Learning from successive swaps in a minibinder against a bacterial 8-oxo-dGTP diphosphatase

The target is 8-oxo-dGTP diphosphatase from bacteria, and the binder is a 92-residue minibinder.

Target sequence: MSSADAPRQRIAVVGAAIVQGDRCLAAQRSAQMPLPLQWEFPGGKVELGEDPRAALRRELREELGVDVEVGELLGTGSARQGEVEIVLDVYLARLVGGELHPREHARVGWFTAEELRGLEWAEADVPAVERVCGMLEGERRERPSDPSTA
Starting binder sequence: SEEIRLLIRRLRRAIRRLRDDPRSGEESFREAARLIGELIVAAVDSPSFRAVYDFFQAIQYAERRRDEESYERIAELLERQLDEVERVVRRE

Predicted starting complex, target first:
């Protein structure tokens, strides 16, 4: 791909992989469709000048009614259409308050790694799915690949 | 804004052609895909961004399923999403 094909605009979006035990929350949009909509990590756009983690906390309060502690960046995905690229950063997160009450999504669900791989995901979310799945499975099995295992 | 409304009208025309004239379906779909790219940039700082983002995702979904779905069903999907975008924009 030549540099002449680079997108003119990049739009920053954030999502949360909210983990509880061996499960992660995913959301599915509620548009009344002849085809099922895809699953995504809940989140939203980063506003101009806004810290990405603050954006994520704001969006999750608005969409789900919850407060989260935002952890590490798990992965970054993108989706391109013409001269625009959506860049999605997905962060690990944990619930710390509020009561889960989806406002904008038709469905939310808590899924194991196995189940996450079985969902049909939005394009930008796909790279983070494998990161979450690997993390959930690695935490459950063991940590022998950790540099500190010596 | 005026730019967003113009883009919505052009999108509506392209999607209508997709449904009503399947022989030009590939051309009409590519036009819609180009226009959503312009629309999401125009809407980047607008309250309508979320609805436009959902529309962007619907077009990408449709691209992956073009060989599996009729242009009529694809147009129905895109019309439902465009209706939502227009509803949100009208409230601005």

The structures and outcomes here are computed, not measured: each effect on binding is inferred from how a structure prediction model scored the interface.

The first trial starts from the sequence above, which serves as the baseline. It makes four swaps in the binder: Y to F at position 61 and E to R at position 63, both in the third helix, and R to K at position 73 and R to S at position 80, both in the fourth. Together they are predicted to be tolerated, with affinity about unchanged, and the baseline stays as it was. Y61 packs against the target's L35, Q38 and E120; F61 keeps the last two and exchanges L35 for P36. R63 still hydrogen-bonds to the target's Q81, as E63 did. R73 and R80 each hydrogen-bond to the target's backbone, at P34 and Q32, and both bonds disappear. Since predicted affinity holds, those two bonds may contribute little, although a gain elsewhere could be hiding a loss.

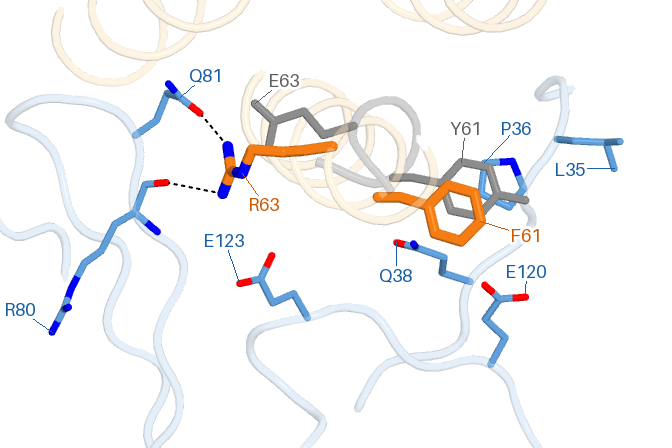
Binder swaps Y61F and E63R near the target's L35, P36, Q38, Q81 and E120, with the old side chains in gray, the new ones in orange and the target's residues in blue. Here and below, any dashes link polar atoms that lie close in one sampled model; a bond that most other predictions lack is treated as absent in the text.

The second trial swaps A to R at position 33 in the second helix, and Y to W at position 53, F to L at position 56 and Y to F at position 61 in the third. Predicted affinity falls sharply, so the baseline is kept. W53 holds on to the target's I86 and adds A79. F56, which lies across the target's A79, R80, Q81 and I86, gives way to a leucine that reaches only Q81. R33 makes a backbone hydrogen bond to Q81 where A33 packed, and F61 sits on L35 and P36. Elsewhere, binder residues I40 and V41 lose their contacts with the target's I11 and Q9. The smaller side chain at position 56 is a plausible contributor, but the four swaps are not separated.

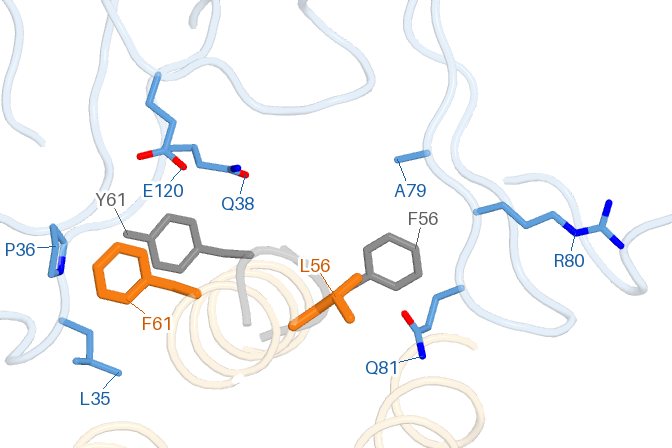
Binder swaps F56L and Y61F, with the target's A79, R80, Q81, L35, P36, Q38 and E120.

The third trial combines I to M at position 40, F to H at position 56, E to L at position 63 and R to M at position 80. It is predicted to bind far more weakly, and the baseline stands. M40 leaves the target's I11 and V84 for Q81 and I86. H56 concentrates on Q81, with hydrogen bonds from both its backbone and its side chain, and gives up A79, R80 and I86. L63 has no lasting contact with the target, probably because its nonpolar side chain cannot renew the hydrogen bond E63 made to Q81. M80 now rests on the target's P34, while binder residues E69, R73 and E76 lose their contacts with the same loop.

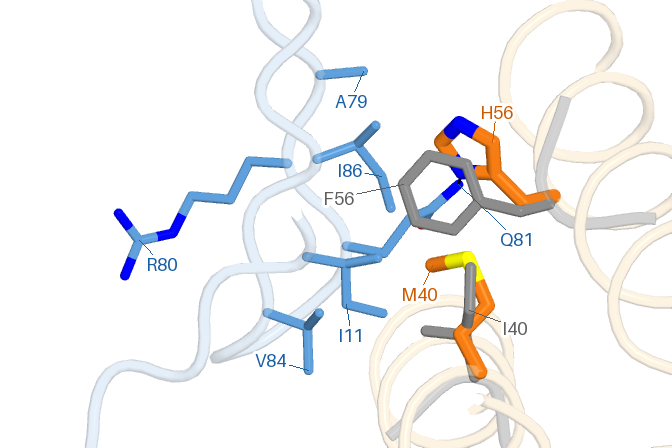
Binder swaps I40M and F56H beside the target's I11, A79, R80, Q81, V84 and I86.

The fourth trial swaps A to Y at position 33, F to I at position 56 and Q to L at position 57. The set is predicted to bind more weakly, and the baseline does not change. Y33 gains hydrogen bonds to the target's R80 and Q81. L57 packs on the target's R29 and makes a backbone hydrogen bond to Q38, where Q57 had only brief contacts. Against these gains, I56 keeps Q81 and I86 but loses A79 and R80, and the binder's R50 loses its salt bridge with the target's E40. That lost pairing of opposite charges may outweigh the new contacts.

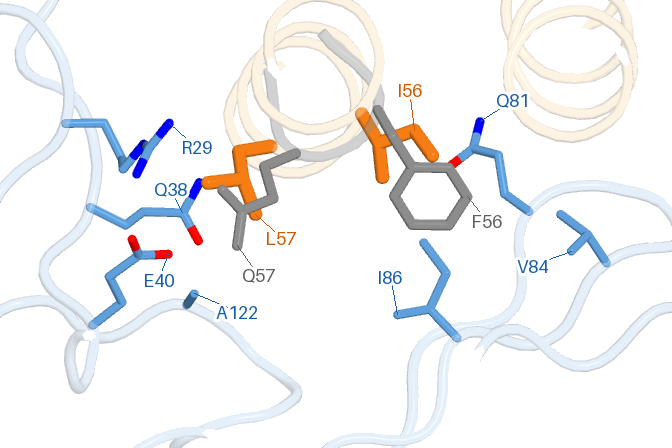
Binder swaps F56I and Q57L, with the target's R29, Q38, E40, Q81, V84, I86 and A122.

The fifth trial makes three swaps in the third helix: F to L at position 55, E to Q at position 63 and R to K at position 65. It is predicted to bind more tightly, and all three swaps are carried forward as the new baseline. Position 55 has no steady contact with the target before or after. Q63 keeps the hydrogen bond to the target's Q81 without the negative charge. K65 forms a salt bridge with the target's E120, which R65 only grazed. This new charge pair may help, though no trial isolates it, and the binder's R73 loses its hydrogen bond to P34's backbone.

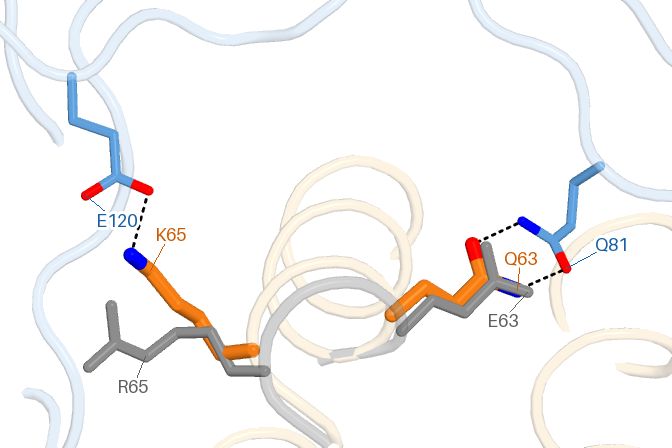
Binder swaps E63Q and R65K, with the target's Q81 and E120.

The sixth trial swaps D to W at position 45, in the loop before the third helix, Y to F at position 61, Q to T at position 63 and R to M at position 73. Predicted affinity falls, and the baseline remains. D45 forms a salt bridge with the target's K45; W45 packs on K45, E47 and L48 instead, but being uncharged it cannot restore that pairing, a likely part of the loss. F61 lets go of the target's L35, and T63 loses the hydrogen bond to Q81. M73 has no lasting contact, but R73 had only slight ones.

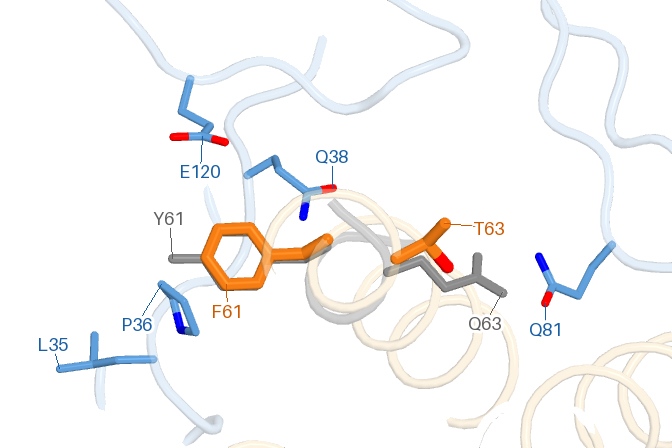
Binder swaps Y61F and Q63T near the target's L35, P36, Q38, Q81 and E120.

The seventh trial swaps A to V at position 33, F to Y at position 56, E to D at position 69 and Q to M at position 81. The combination is predicted to be strongly damaging and is not kept. V33 packs more firmly on the target's Q81, and M81 adds P34 to its contact with M33. Y56 gains a hydrogen bond to A79's backbone but loses R80. D69, in the loop before the fourth helix, no longer touches the target's L35, perhaps because aspartate is shorter than glutamate. These modest exchanges do not account for so large a fall.

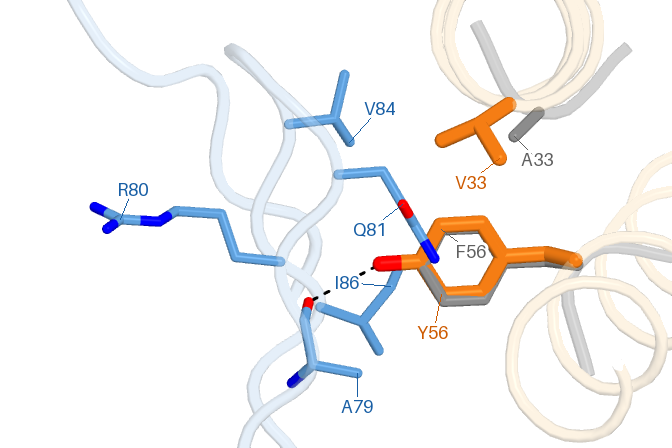
Binder swaps A33V and F56Y around the target's A79, R80, Q81, V84 and I86.

The eighth trial swaps R to K at position 34, F to I at position 56, I to E at position 59 and E to I at position 69. Binding is predicted to be weaker, and the baseline holds. Position 34 has no steady contact either way. I56 again loses the target's A79 and R80, and I69 loses L35. E59 replaces packing on Q81 with a hydrogen bond, and nearby binder residues make further bonds to that same glutamine. More polar contact with Q81 apparently does not make up for the nonpolar contact lost.

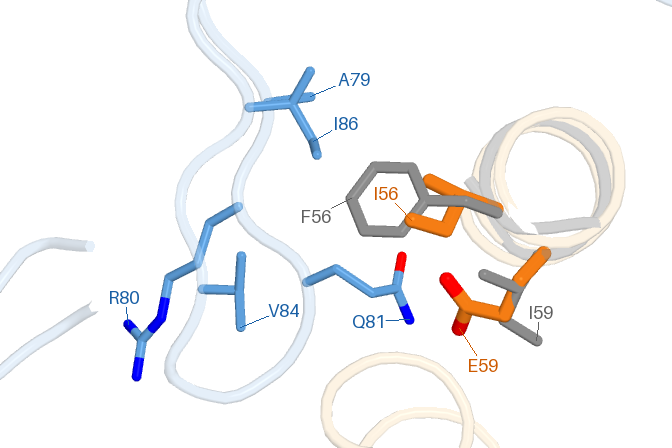
Binder swaps F56I and I59E, with the target's A79, R80, Q81, V84 and I86.

The ninth trial swaps D to N at position 54, F to L at position 56, A to W at position 58 and Y to W at position 61. Predicted affinity drops a long way, leaving the baseline in place. N54 still packs on the target's R29 but, lacking a negative charge, cannot keep D54's salt bridge, which may explain part of the drop. L56 loses A79 and R80. W58 gains M33, L35 and L37, while W61 merely brushes Q38 and E120, and the binder's K65 loses its salt bridge with E120.

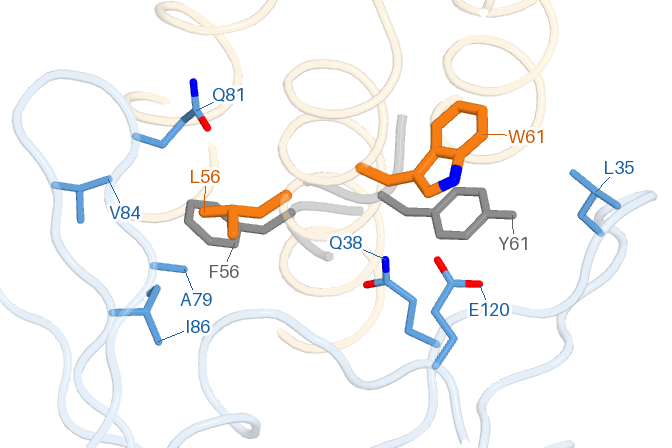
Binder swaps F56L and Y61W, with the target's L35, Q38, A79, Q81, V84, I86 and E120.

The tenth trial swaps I to A at position 40, Q to K at position 60, Q to L at position 63 and E to R at position 69. It is predicted to be severely damaging, and the baseline is retained. The model does not settle on a placement for this variant, so its new contacts cannot be read. In the baseline, I40 packs on the target's I11, V84 and I86, Q60 hydrogen-bonds to R80's backbone, Q63 bonds to Q81, and E69 touches L35. Alanine's much smaller nonpolar surface at position 40 is one possible weakness.

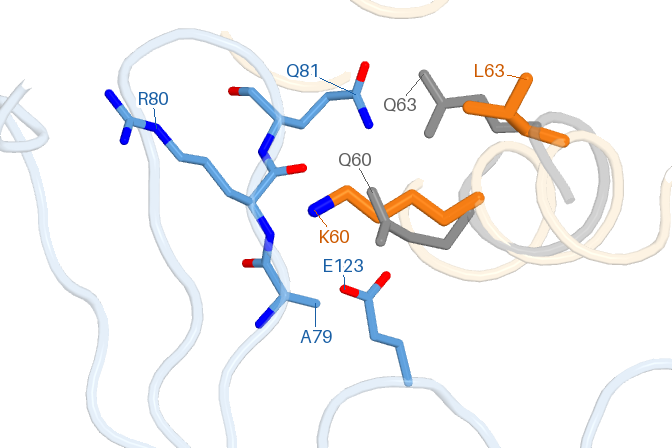
Binder swaps Q60K and Q63L, laid onto the earlier design's pose, near the target's A79, R80, Q81 and E123.

The eleventh trial swaps R to N at position 50, Y to L at position 53, Q to E at position 63 and R to E at position 73. It is predicted to bind much more weakly, so nothing is carried forward. R50 sits near the target's like-charged R29 but forms salt bridges with its E40 and E63. Neutral N50 cannot replace those pairs, a likely cost. L53 keeps the target's I86 but loses V13, E63 only skims Q81, and E73 has no steady contact.

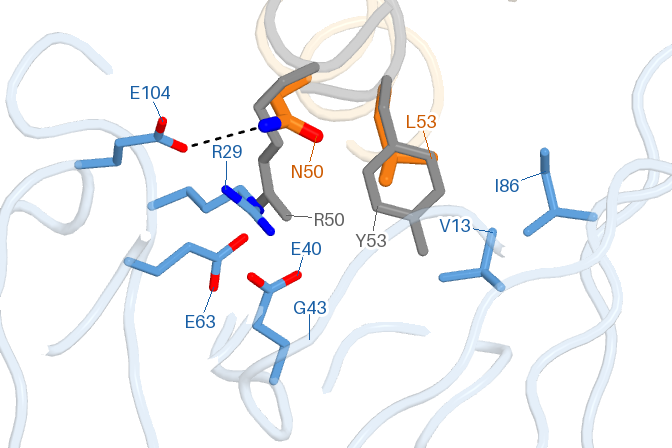
Binder swaps R50N and Y53L, with the target's V13, R29, E40, G43, E63, I86 and E104.

The twelfth trial swaps A to G at position 33, I to L at position 40, Y to L at position 61 and R to E at position 80. It is predicted to be advantageous, and all four swaps join the baseline. G33 makes a backbone hydrogen bond to the target's Q81. L40 keeps I86 but gives up I11 and V84. L61 keeps L35 and Q38 and trades E120 for L37, a nonpolar match that may help. E80 stays on M33 and loses P34. Among unswapped binder residues, Q60 gains a hydrogen bond to Q81 and Q81 gains one to the target's S30, while Q57 and Q63 each lose one.

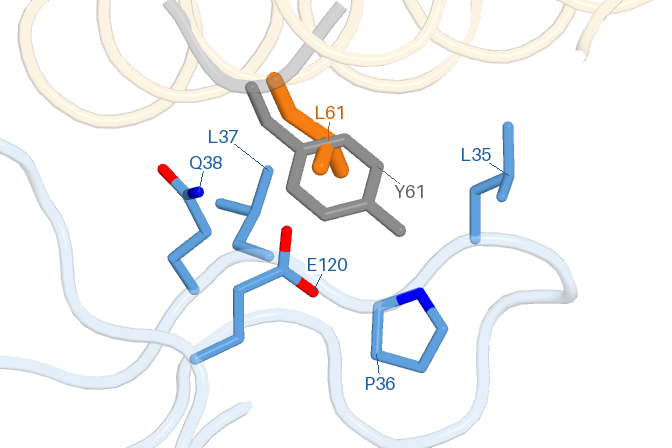
Binder swap Y61L, with the target's L35, P36, L37, Q38 and E120.

The thirteenth trial swaps Q to N at position 57, Q to R at position 81 and E to W at position 84. Predicted affinity falls, and the baseline is unchanged. N57 still packs on the target's L37, and W84 touches H105 as lightly as E84 did. R81 gives up its bond to S30 but packs on M33 and L37 and hydrogen-bonds to L35's backbone. Elsewhere, G33 loses its backbone bond to Q81, but other contacts appear, so the contacts give no clear reason for the fall.

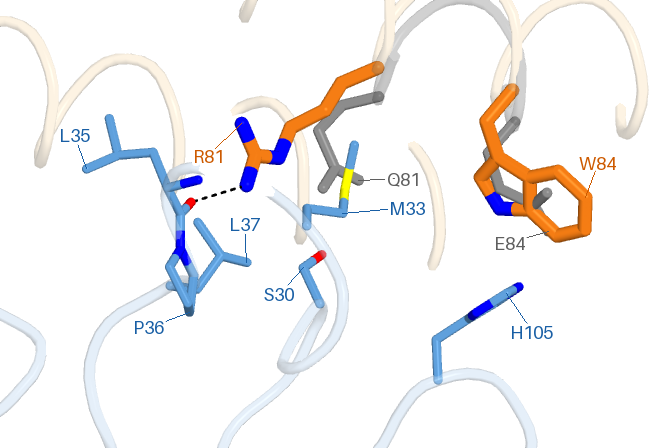
Binder swaps Q81R and E84W, with the target's S30, M33, L35, P36, L37 and H105.

The fourteenth trial swaps G to Y at positions 33 and 37, both in the second helix, and R to T at position 64 in the third. It is predicted to be highly damaging, and the baseline stays. Again no placement is predicted with confidence. In the baseline, G33 bonds to the target's Q81 through its backbone, and G37 passes close to Q81 and V84. R64 hydrogen-bonds to Q38 and to W121's backbone and packs on Q38 and E123. Two large rings in place of glycines may crowd this surface.

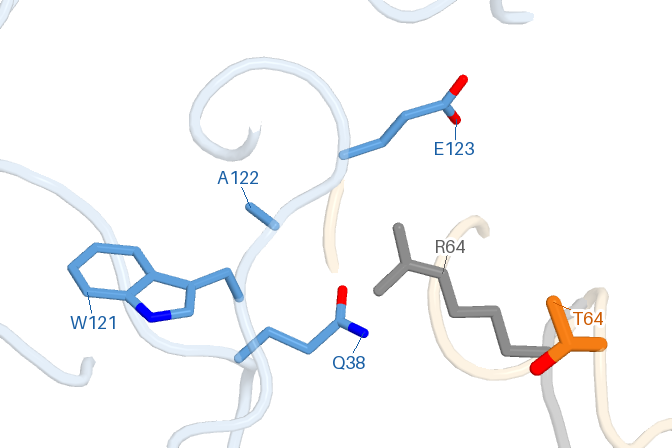
Binder swap R64T, laid onto the earlier design's pose, near the target's Q38, W121, A122 and E123.

The fifteenth trial swaps G to L at position 33, Q to E at position 57 and L to D at position 61. Predicted affinity falls steeply, and the baseline survives. The variant's pose is too uncertain to interpret. In the baseline, Q57 packs on the target's L37, and L61 on L35, L37 and Q38; a charged aspartate is probably a poor substitute beside those leucines.

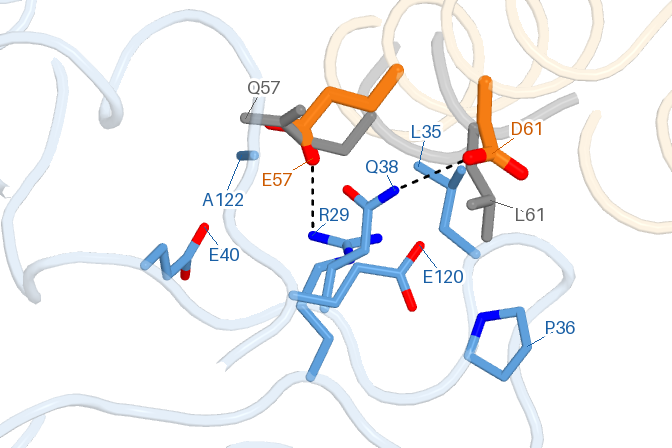
Binder swaps Q57E and L61D, with the target's R29, L35, P36, Q38, E40, E120 and A122.

The sixteenth trial swaps F to Y at position 56, Q to R at position 60, L to F at position 77 and Q to Y at position 81. It is predicted to bind more weakly and is set aside. Several contacts grow: R60 keeps its hydrogen bonds and adds a salt bridge with the target's E123, F77 adds P34, and Y81 packs on S30, M33 and L37. But Y56 loses A79, L40 loses I86, and D45 loses its salt bridge with K45. R50 exchanges its partner E40 for the target's E59. The losses may outweigh the gains.

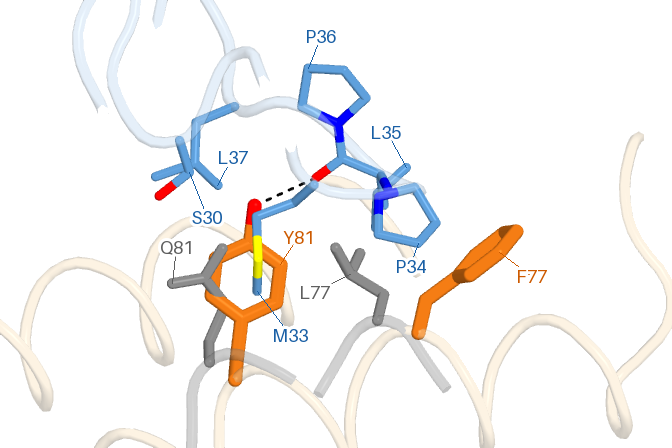
Binder swaps L77F and Q81Y, with the target's S30, M33, P34, L35, P36 and L37.

The seventeenth trial swaps V to E at position 41, D to S at position 54 and I to M at position 59. It is predicted to be strongly damaging, and the baseline stands. No confident placement emerges here either. In the baseline, V41 packs on the target's Q9 and V84, D54 pairs with R29, and I59 packs on Q81. Serine carries no charge to pair with R29, which is one likely cost.

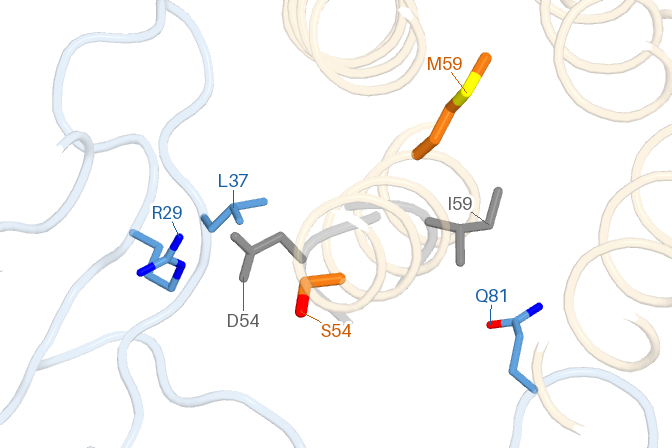
Binder swaps D54S and I59M, laid onto the earlier design's pose, near the target's R29, L37 and Q81.

The best design overall is therefore the baseline set in the twelfth trial. It differs from the start by A33G, I40L, F55L, Y61L, E63Q, R65K and R80E, and is predicted to bind more tightly than the start.

Final binder sequence: SEEIRLLIRRLRRAIRRLRDDPRSGEESFREAGRLIGELLVAAVDSPSFRAVYDLFQAIQLAQRKRDEESYERIAELLEEQLDEVERVVRRE

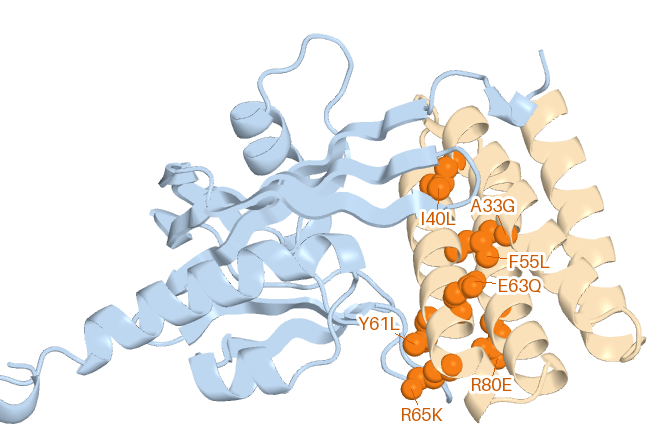
The whole predicted complex, with the target in pale blue, the binder in pale orange and the side chains that differ from the start as orange spheres.

What the predictions favor for this target is a nonpolar core framed by matched charges. Binder positions 40, 41, 44, 49, 53 and 56 cover the target's I11, V84, I86 and neighboring residues. Isoleucine or leucine serves at 40, while sets with methionine or alanine there do worse. Phenylalanine looks best at 56: every set that replaces it, with leucine, isoleucine, histidine or tyrosine, is predicted to be weaker. Tyrosine is favored at 53 over tryptophan or leucine. V44 and F49 were never varied, so only their contacts speak for them.

Around the core, the target's K45 and R29 call for negative charges at binder positions 45 and 54, and its E40 for a positive one at 50. Sets that remove any of these charges are predicted to lose affinity. Position 61 faces the target's leucines and suits leucine; aspartate and tryptophan appear in much weaker sets, while phenylalanine gives mixed results. Glycine is favored at 33, where larger residues appear only in weaker sets, and glutamine at 63, within reach of the target's Q81.

The patterns to avoid are uncharged replacements at the salt bridges, a charge at 41 or 61, and bulk at 33. New contacts at the edge are no guarantee either, since several weaker sets gain them. Because every trial combined swaps, these are leanings for each position, not isolated effects.